# Fitting a helical minibinder to a Flavobacteriales transcriptional regulator

How does a small protein hold on to a surface that is partly oily and partly polar? Covering hydrocarbon releases water and is usually favorable, provided the shapes match. Covering a polar group carries a cost unless the binder replaces the hydrogen bonds that water supplied. Our target, a transcriptional regulator from Flavobacteriales, poses both problems, with leucines and aromatic rings lying near acidic side chains and exposed backbone.

The target sequence, which may be one domain of the protein, is: MKAFNNKSLLILLAKRVKQLRTANKLTQEQAYNDTGIHFGRIEQGKRDASYTTIYKIADYFNLSMEEFFGDGFK

Our starting design, a minibinder of 72 residues, is: SPEDEQALQFLQALVVVATTATKLESFKKIAALAEELMEASPALEPYAAEVRRQLQETREVVEEREARRQQQ

Modelled complex:
Amino acid sequence: MKAFNNKSLLILLAKRVKQLRTANKLTQEQAYNDTGIHFGRIEQGKRDASYTTIYKIADYFNLSMEEFFGDGFK
Amino acid sequence: SPEDEQALQFLQALVVVATTATKLESFKKIAALAEELMEASPALEPYAAEVRRQLQETREVVEEREARRQQQ
Repeated sequence: MKAFNNKSLLILLAKRVKQLRTANKLTQEQAYNDTGIHFGRIEQGKRDASYTTIYKIADYFNLSMEEFFGDGFK
Repeated sequence: SPEDEQALQFLQALVVVATTATKLESFKKIAALAEELMEASPALEPYAAEVRRQLQETREVVEEREARRQQQ
């Protein structure tokens, strides 16, 4: 079994956010203009993805936090 | 360290989501992620007992809720 580390979770978060943005046919700039959130940095796995930021992203895509984490983190 | 603070932020996020979960299957997946994070990050060990206690309490609540739905 491979051990998780915080970098691996950041990569999974980045993949989930990119999947949602691209599925909704949004550029990173469009998502930024709508939310004030720097999607580019999150999608690169940088450290500015607080719980509040993740909540706002899930809400922007009309997902509960349960759906955000429970359905897409594999 | 910055990596340890980030791991704690993610653990806190996972615990909040797990403790508010409405579906047992979602709860199980999210709790498993929290357990894996704690196993991978020794800095999280001081929080492990409390996290596990909260997750077990939540599991009991979600399981009871599922049982009640079967009665309706």

Every structure and effect here comes from computational prediction, and none has been measured. The binder meets the target with two helices and the loop between them. We compare each design with its parent, the best design up to that point.

## 1. F10I, A21I and K29R

In the starting binder, Phe10 on the first helix grazes the target's Leu9 and Ile54, and Ala21 in the loop brushes target Glu66. Lys29, on the second helix, rests against target Gly70 and the like-charged Lys74.

The three replacements are predicted to impair binding, so we keep the starting design. The variant cannot be placed reliably on the target, leaving no new contacts to inspect. Isoleucine branches close to the backbone and may fit poorly at either position, but we cannot separate the effects.

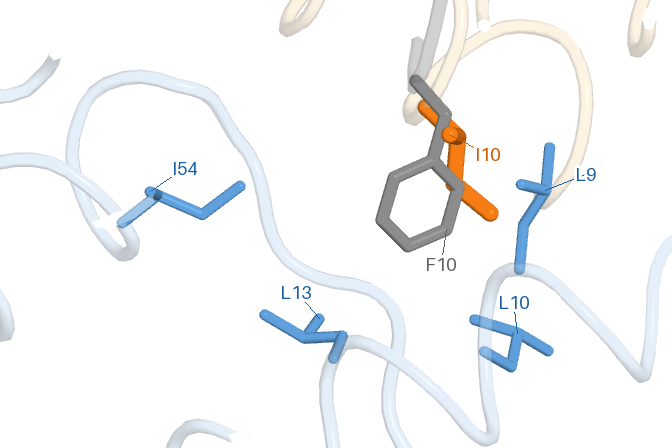
F10I near target Leu9, Leu10, Leu13 and Ile54, with the old side chain in gray, the new one in orange and target residues in blue. Throughout, dashed lines are the polar contacts of just the one model drawn; the text goes by what most predictions agree on, which may be fewer bonds.

## 2. L14F

Leu14, on the binder's first helix, lies against target Phe69. Here it becomes phenylalanine.

This single replacement is predicted to improve binding, and the design becomes the parent. Phe14 keeps the Phe69 contact and also reaches target Leu9, while binder Gln6 and Lys29 gain hydrogen bonds to the target backbone. The larger ring probably bridges two hydrophobic residues that leucine cannot span.

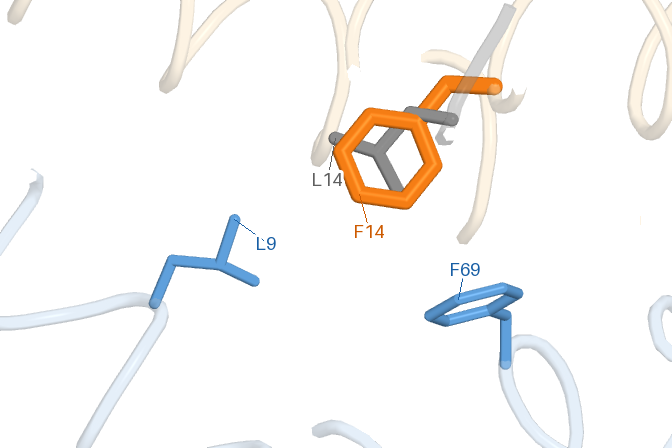
L14F with target Leu9 and Phe69.

## 3. F10L, Q12L and K29N

In this parent, binder Phe10 touches target Leu9, Leu13, Ala49, Ser50, Tyr51 and Ile54. Binder Gln12 has no consistent partner, and Lys29 hydrogen-bonds to the backbone of target Gly70.

The prediction is that binding is greatly impaired, and the parent stays. No dependable bound arrangement emerges. Shrinking a well-surrounded ring is a plausible cause, although the shorter Asn29 might also fail to reach Gly70.

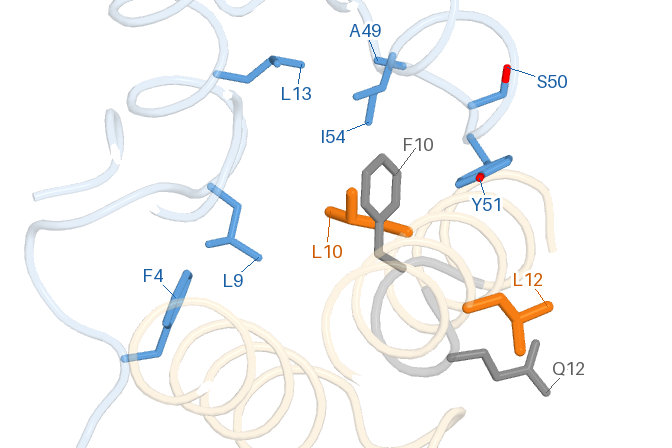
F10L and Q12L, with target residues including Leu9, Leu13, Tyr51 and Ile54.

## 4. E3R

Glu3, near the start of the binder's first helix, makes no lasting contact with the target. Arginine reverses its charge.

Predicted binding is essentially unchanged, so Glu3 remains. Arg3 only skims target Asn6, suggesting that a side chain here stays mostly in water.

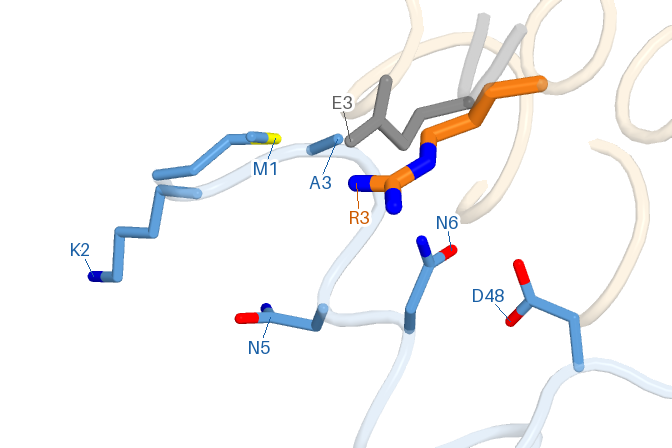
E3R near target Lys2, Asn5, Asn6 and Asp48.

## 5. P2Q, K23N and L37I

Binder Pro2 has no regular target contact. Lys23, in the loop, hydrogen-bonds through its backbone to target Glu66, and Leu37, on the second helix, lightly touches target Phe4 and Asn6.

Together the replacements are predicted to impair binding, and none is kept. Asn23 hardly meets Glu66, and the backbone bond is gone. Gln2 finds no partner, and Ile37 makes only glancing contacts. The lost bond may matter most: a side chain can influence the shape of a loop, and thus where its backbone points.

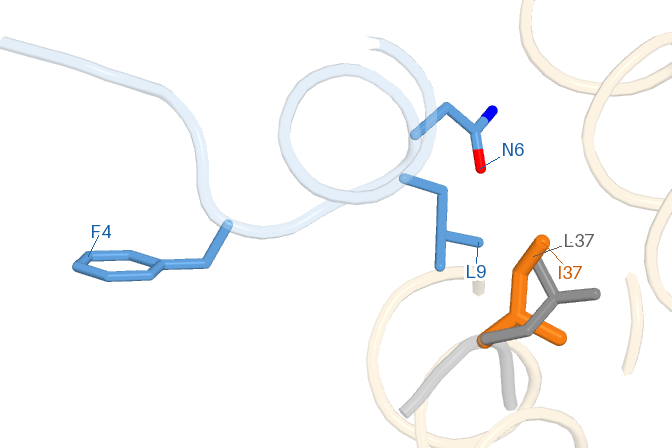
L37I beside target Phe4, Asn6 and Leu9.

## 6. F14E, K29W and A40Y

Binder Phe14 spans target Leu9 and Phe69. On the binder's second helix, Lys29 bonds to the backbone of target Gly70, while Ala40 has no stable contact.

This combination is predicted to impair binding severely, and we set it aside. The complex has no clear geometry. The likeliest culprit is Glu14, which would put a charge against hydrocarbon, though the two bulky newcomers may contribute.

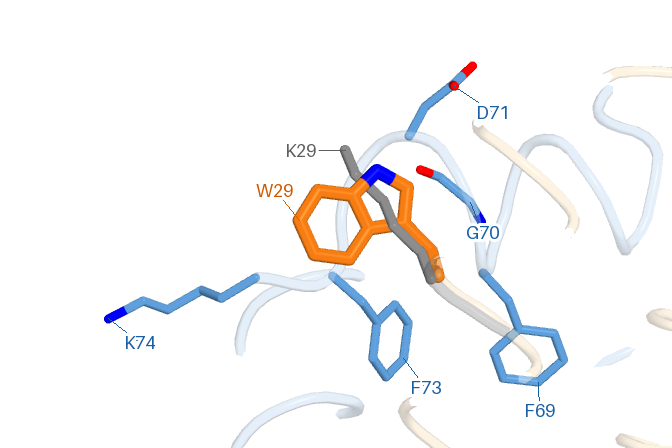
K29W laid onto the parent's pose, near target Gly70, Asp71, Phe73 and Lys74.

## 7. E3K

We return to binder Glu3, still without a steady partner, and replace it with lysine.

Binding is predicted to stay about the same, and the parent is retained. Lys3 forms a hydrogen bond to target Asn6, but through its backbone. Taken with the arginine result, this suggests that charge matters little here.

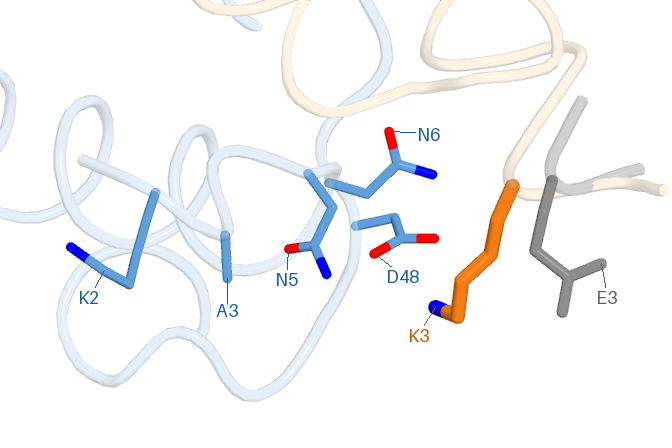
E3K near target Lys2, Asn6 and Asp48.

## 8. F10W, T22N and E36N

Binder Phe10 sits among target Leu9, Leu13, Ile54 and the stretch from Ala49 to Tyr51. Binder Thr22 bonds to target Glu66 through both backbone and side chain, and Glu36 has no settled contact.

The set is predicted to improve binding, and all three replacements enter the parent. The binder shifts on the target. Trp10 keeps Leu9, Leu13 and Ile54 but trades the other contacts for target Phe69 and Phe73. Asn22 preserves the backbone bond to Glu66, and Asn36 meets target Phe4. The broad indole may fill the hydrophobic patch better, but no design isolates its contribution.

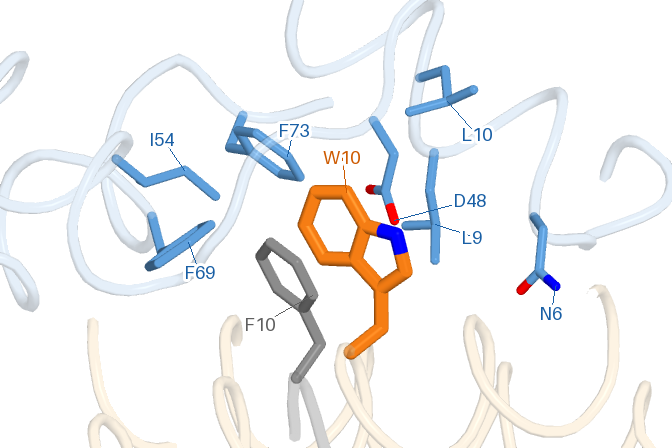
F10W among target Leu9, Leu10, Ile54, Phe69 and Phe73.

## 9. E3I, S26E and N36H

The backbone of binder Glu3 now bonds to target Asn6. On the second helix, Ser26 touches and hydrogen-bonds to target Glu66, while Asn36 leans on target Phe4.

Here the predicted impairment of binding is large, and the parent stands. We have no trustworthy structure, but chemistry points to Glu26, which would replace a small hydrogen-bond donor with a negative charge beside another negative charge.

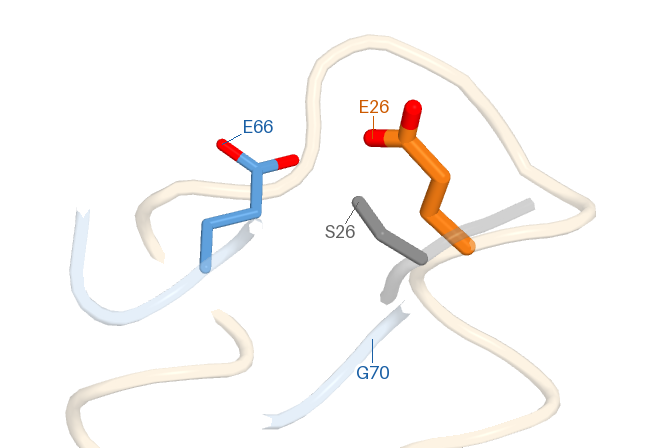
S26E superimposed on the parent's pose, with target Glu66 and Gly70.

## 10. V17A

Val17, on the binder's first helix, contacts target Tyr51, Met65 and Phe69. Alanine trims it to a single methyl group.

The replacement is predicted to improve binding greatly, giving us a new parent. Ala17 touches only Met65. Farther along the helix, binder Gln6 and Gln9 gain hydrogen bonds to the backbones of target Ala49 and Tyr51, although Trp10 loses target Phe69. Valine may have been propping the helix away from its best seat, and alanine also favors helix formation. A residue can touch less while the whole interface fits better.

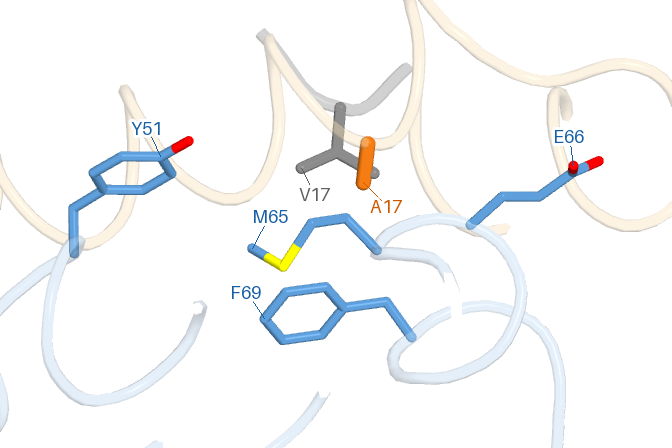
V17A with target Tyr51, Met65, Glu66 and Phe69.

## 11. F14V

One helical turn away, binder Phe14 still contacts target Leu9 and Phe69. It too is made smaller, becoming valine.

This is predicted to impair binding sharply, so Phe14 stays. Val14 retains Phe69 but loses Leu9, and binder Trp10 loses its hydrogen bond to target Asn6 and its contact with target Leu10. Other binder residues close in on Phe69 without making up the loss. With leucine and valine both falling short of phenylalanine, reaching Leu9 appears important.

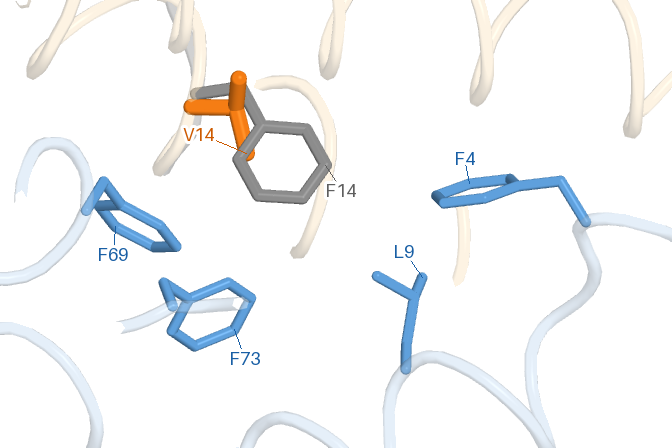
F14V with target Phe4, Leu9, Phe69 and Phe73.

## 12. S26R, N36M and L37V

These replacements all fall on the binder's second helix, where Ser26 bonds to target Glu66, and Asn36 and Leu37 both touch target Phe4.

Binding is predicted to be heavily impaired, and we keep the parent. No convincing placement is found. Arginine complements Glu66 in charge but may be too large for the space serine occupies. Crowding would also fit the S26E result, although both designs carry other replacements.

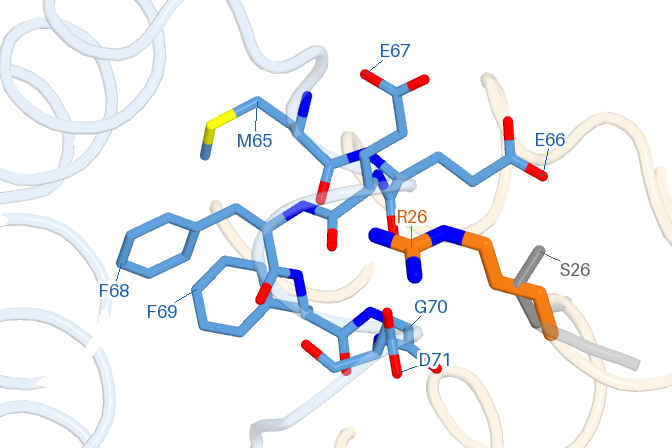
S26R overlaid on the parent's pose, beside target residues Met65 through Asp71.

## 13. W10L, Q12L and N36E

Binder Trp10 hydrogen-bonds to target Asn6 and nestles among Leu9, Leu10, Leu13, Ile54 and Phe73. Binder Gln12 touches target Tyr51, and Asn36 touches target Phe4.

The trio is predicted to impair binding greatly and is dropped. The binder's new Leu10 reaches only target Leu9, whereas Leu12 and Glu36 keep their predecessors' partners. The bond from binder Ser26 to target Glu66 also disappears. Losing the indole is the most likely explanation, in line with the earlier designs that put an aliphatic side chain here.

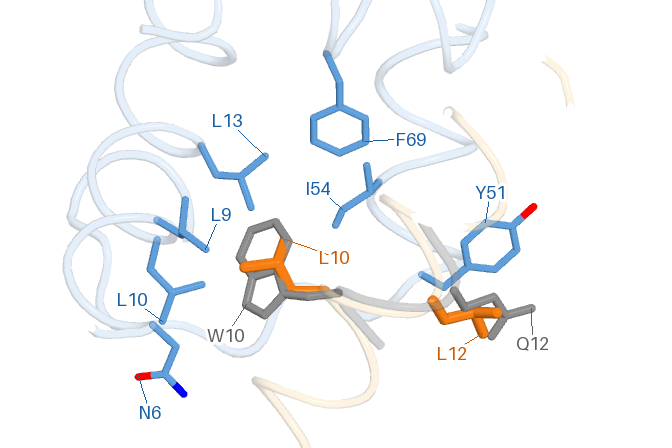
W10L and Q12L, with target residues including Asn6, Leu9, Tyr51 and Ile54.

## 14. Q12M, V16I and L33F

Binder Gln12 and Val16 both rest on target Tyr51, while Leu33 contacts target Phe4 and Phe73. Each receives a larger or less polar side chain.

Predicted binding hardly moves, and the parent is unchanged. Met12 and Ile16 stay on Tyr51, and Phe33 adds target Phe69, but binder Ser26 loses its hydrogen bond to target Glu66. The gains and losses may cancel.

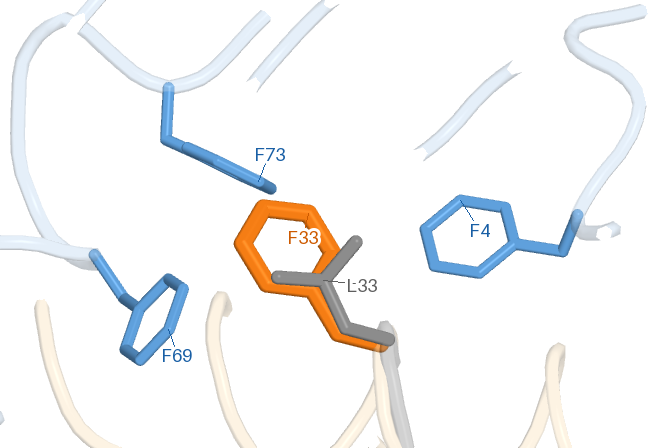
L33F with target Phe4, Phe69 and Phe73.

## 15. L33R

Binder Leu33, lying against target Phe4 and Phe73, now becomes arginine on its own.

This is predicted to leave binding much as it is, so Leu33 remains. Arg33 gives up Phe4 but still lies along Phe73 and bonds to its backbone, and binder Lys29 gains a salt bridge with target Asp71. The position is probably near enough to water for arginine's hydrocarbon stem to pack while its charged tip finds polar company.

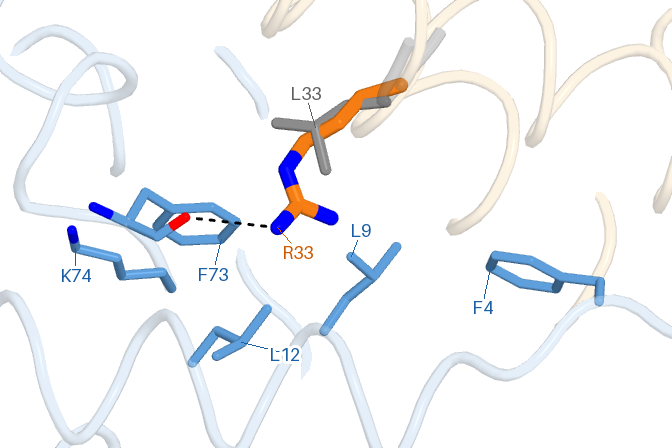
L33R near target Phe4, Phe73 and Lys74.

## 16. A17R

Binder Ala17 touches target Met65. Arginine puts a long, charged side chain in its place.

The replacement is predicted to impair binding drastically, and Ala17 is kept. There is no reliable complex to examine. Since even valine fares much worse than alanine, arginine probably lacks room, and burying its charge would add a further cost.

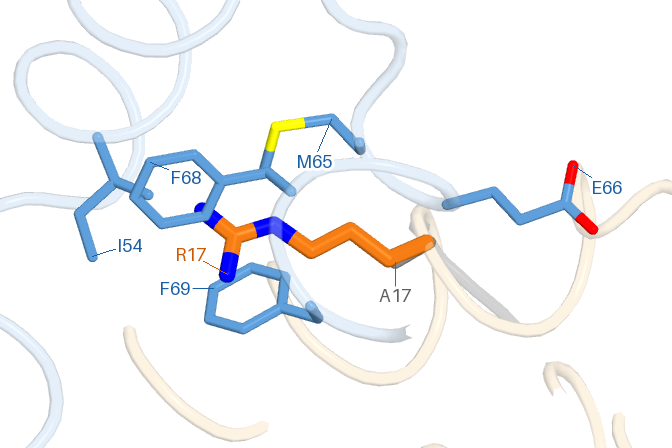
A17R laid onto the parent's pose, near target Ile54, Met65, Glu66 and Phe69.

## What this target wants from a binder

The best design overall is design 10, which carries F10W, L14F, V17A, T22N and E36N. It is predicted to bind far better than the starting design, and its interface is modelled with confidence.

Its sequence is: SPEDEQALQWLQAFVVAATTANKLESFKKIAALAENLMEASPALEPYAAEVRRQLQETREVVEEREARRQQQ

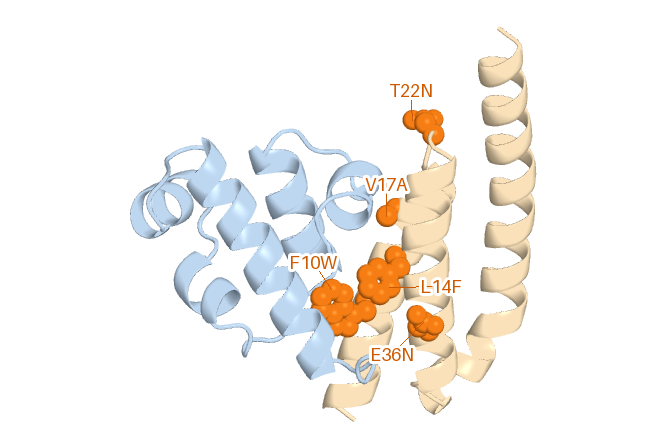
The whole final complex, with the target in pale blue, the binder in pale orange and side chains that differ from the start as orange spheres.

The predictions favor two large aromatic residues and one very small residue on the binder's first helix. Trp10 covers the patch around target Leu9, Leu13 and Ile54, Phe14 bridges target Leu9 and Phe69, and Ala17 fits closely against target Met65. Single replacements support positions 14 and 17, whereas the case for Trp10 rests on combined ones.

Around this core, the favored design supplies hydrogen bonds. Binder Gln6 and Gln9 engage the target backbone, while Ser26 and the loop backbone at positions 22 and 23 hold target Glu66. Binder position 3 accepts either charge, and position 33 tolerates arginine as well as leucine.

The predictions argue against smaller aliphatic residues at binder positions 10 and 14 and against bulk at 17. Less directly, they also disfavor a negative charge at 14 and long, charged side chains at 26.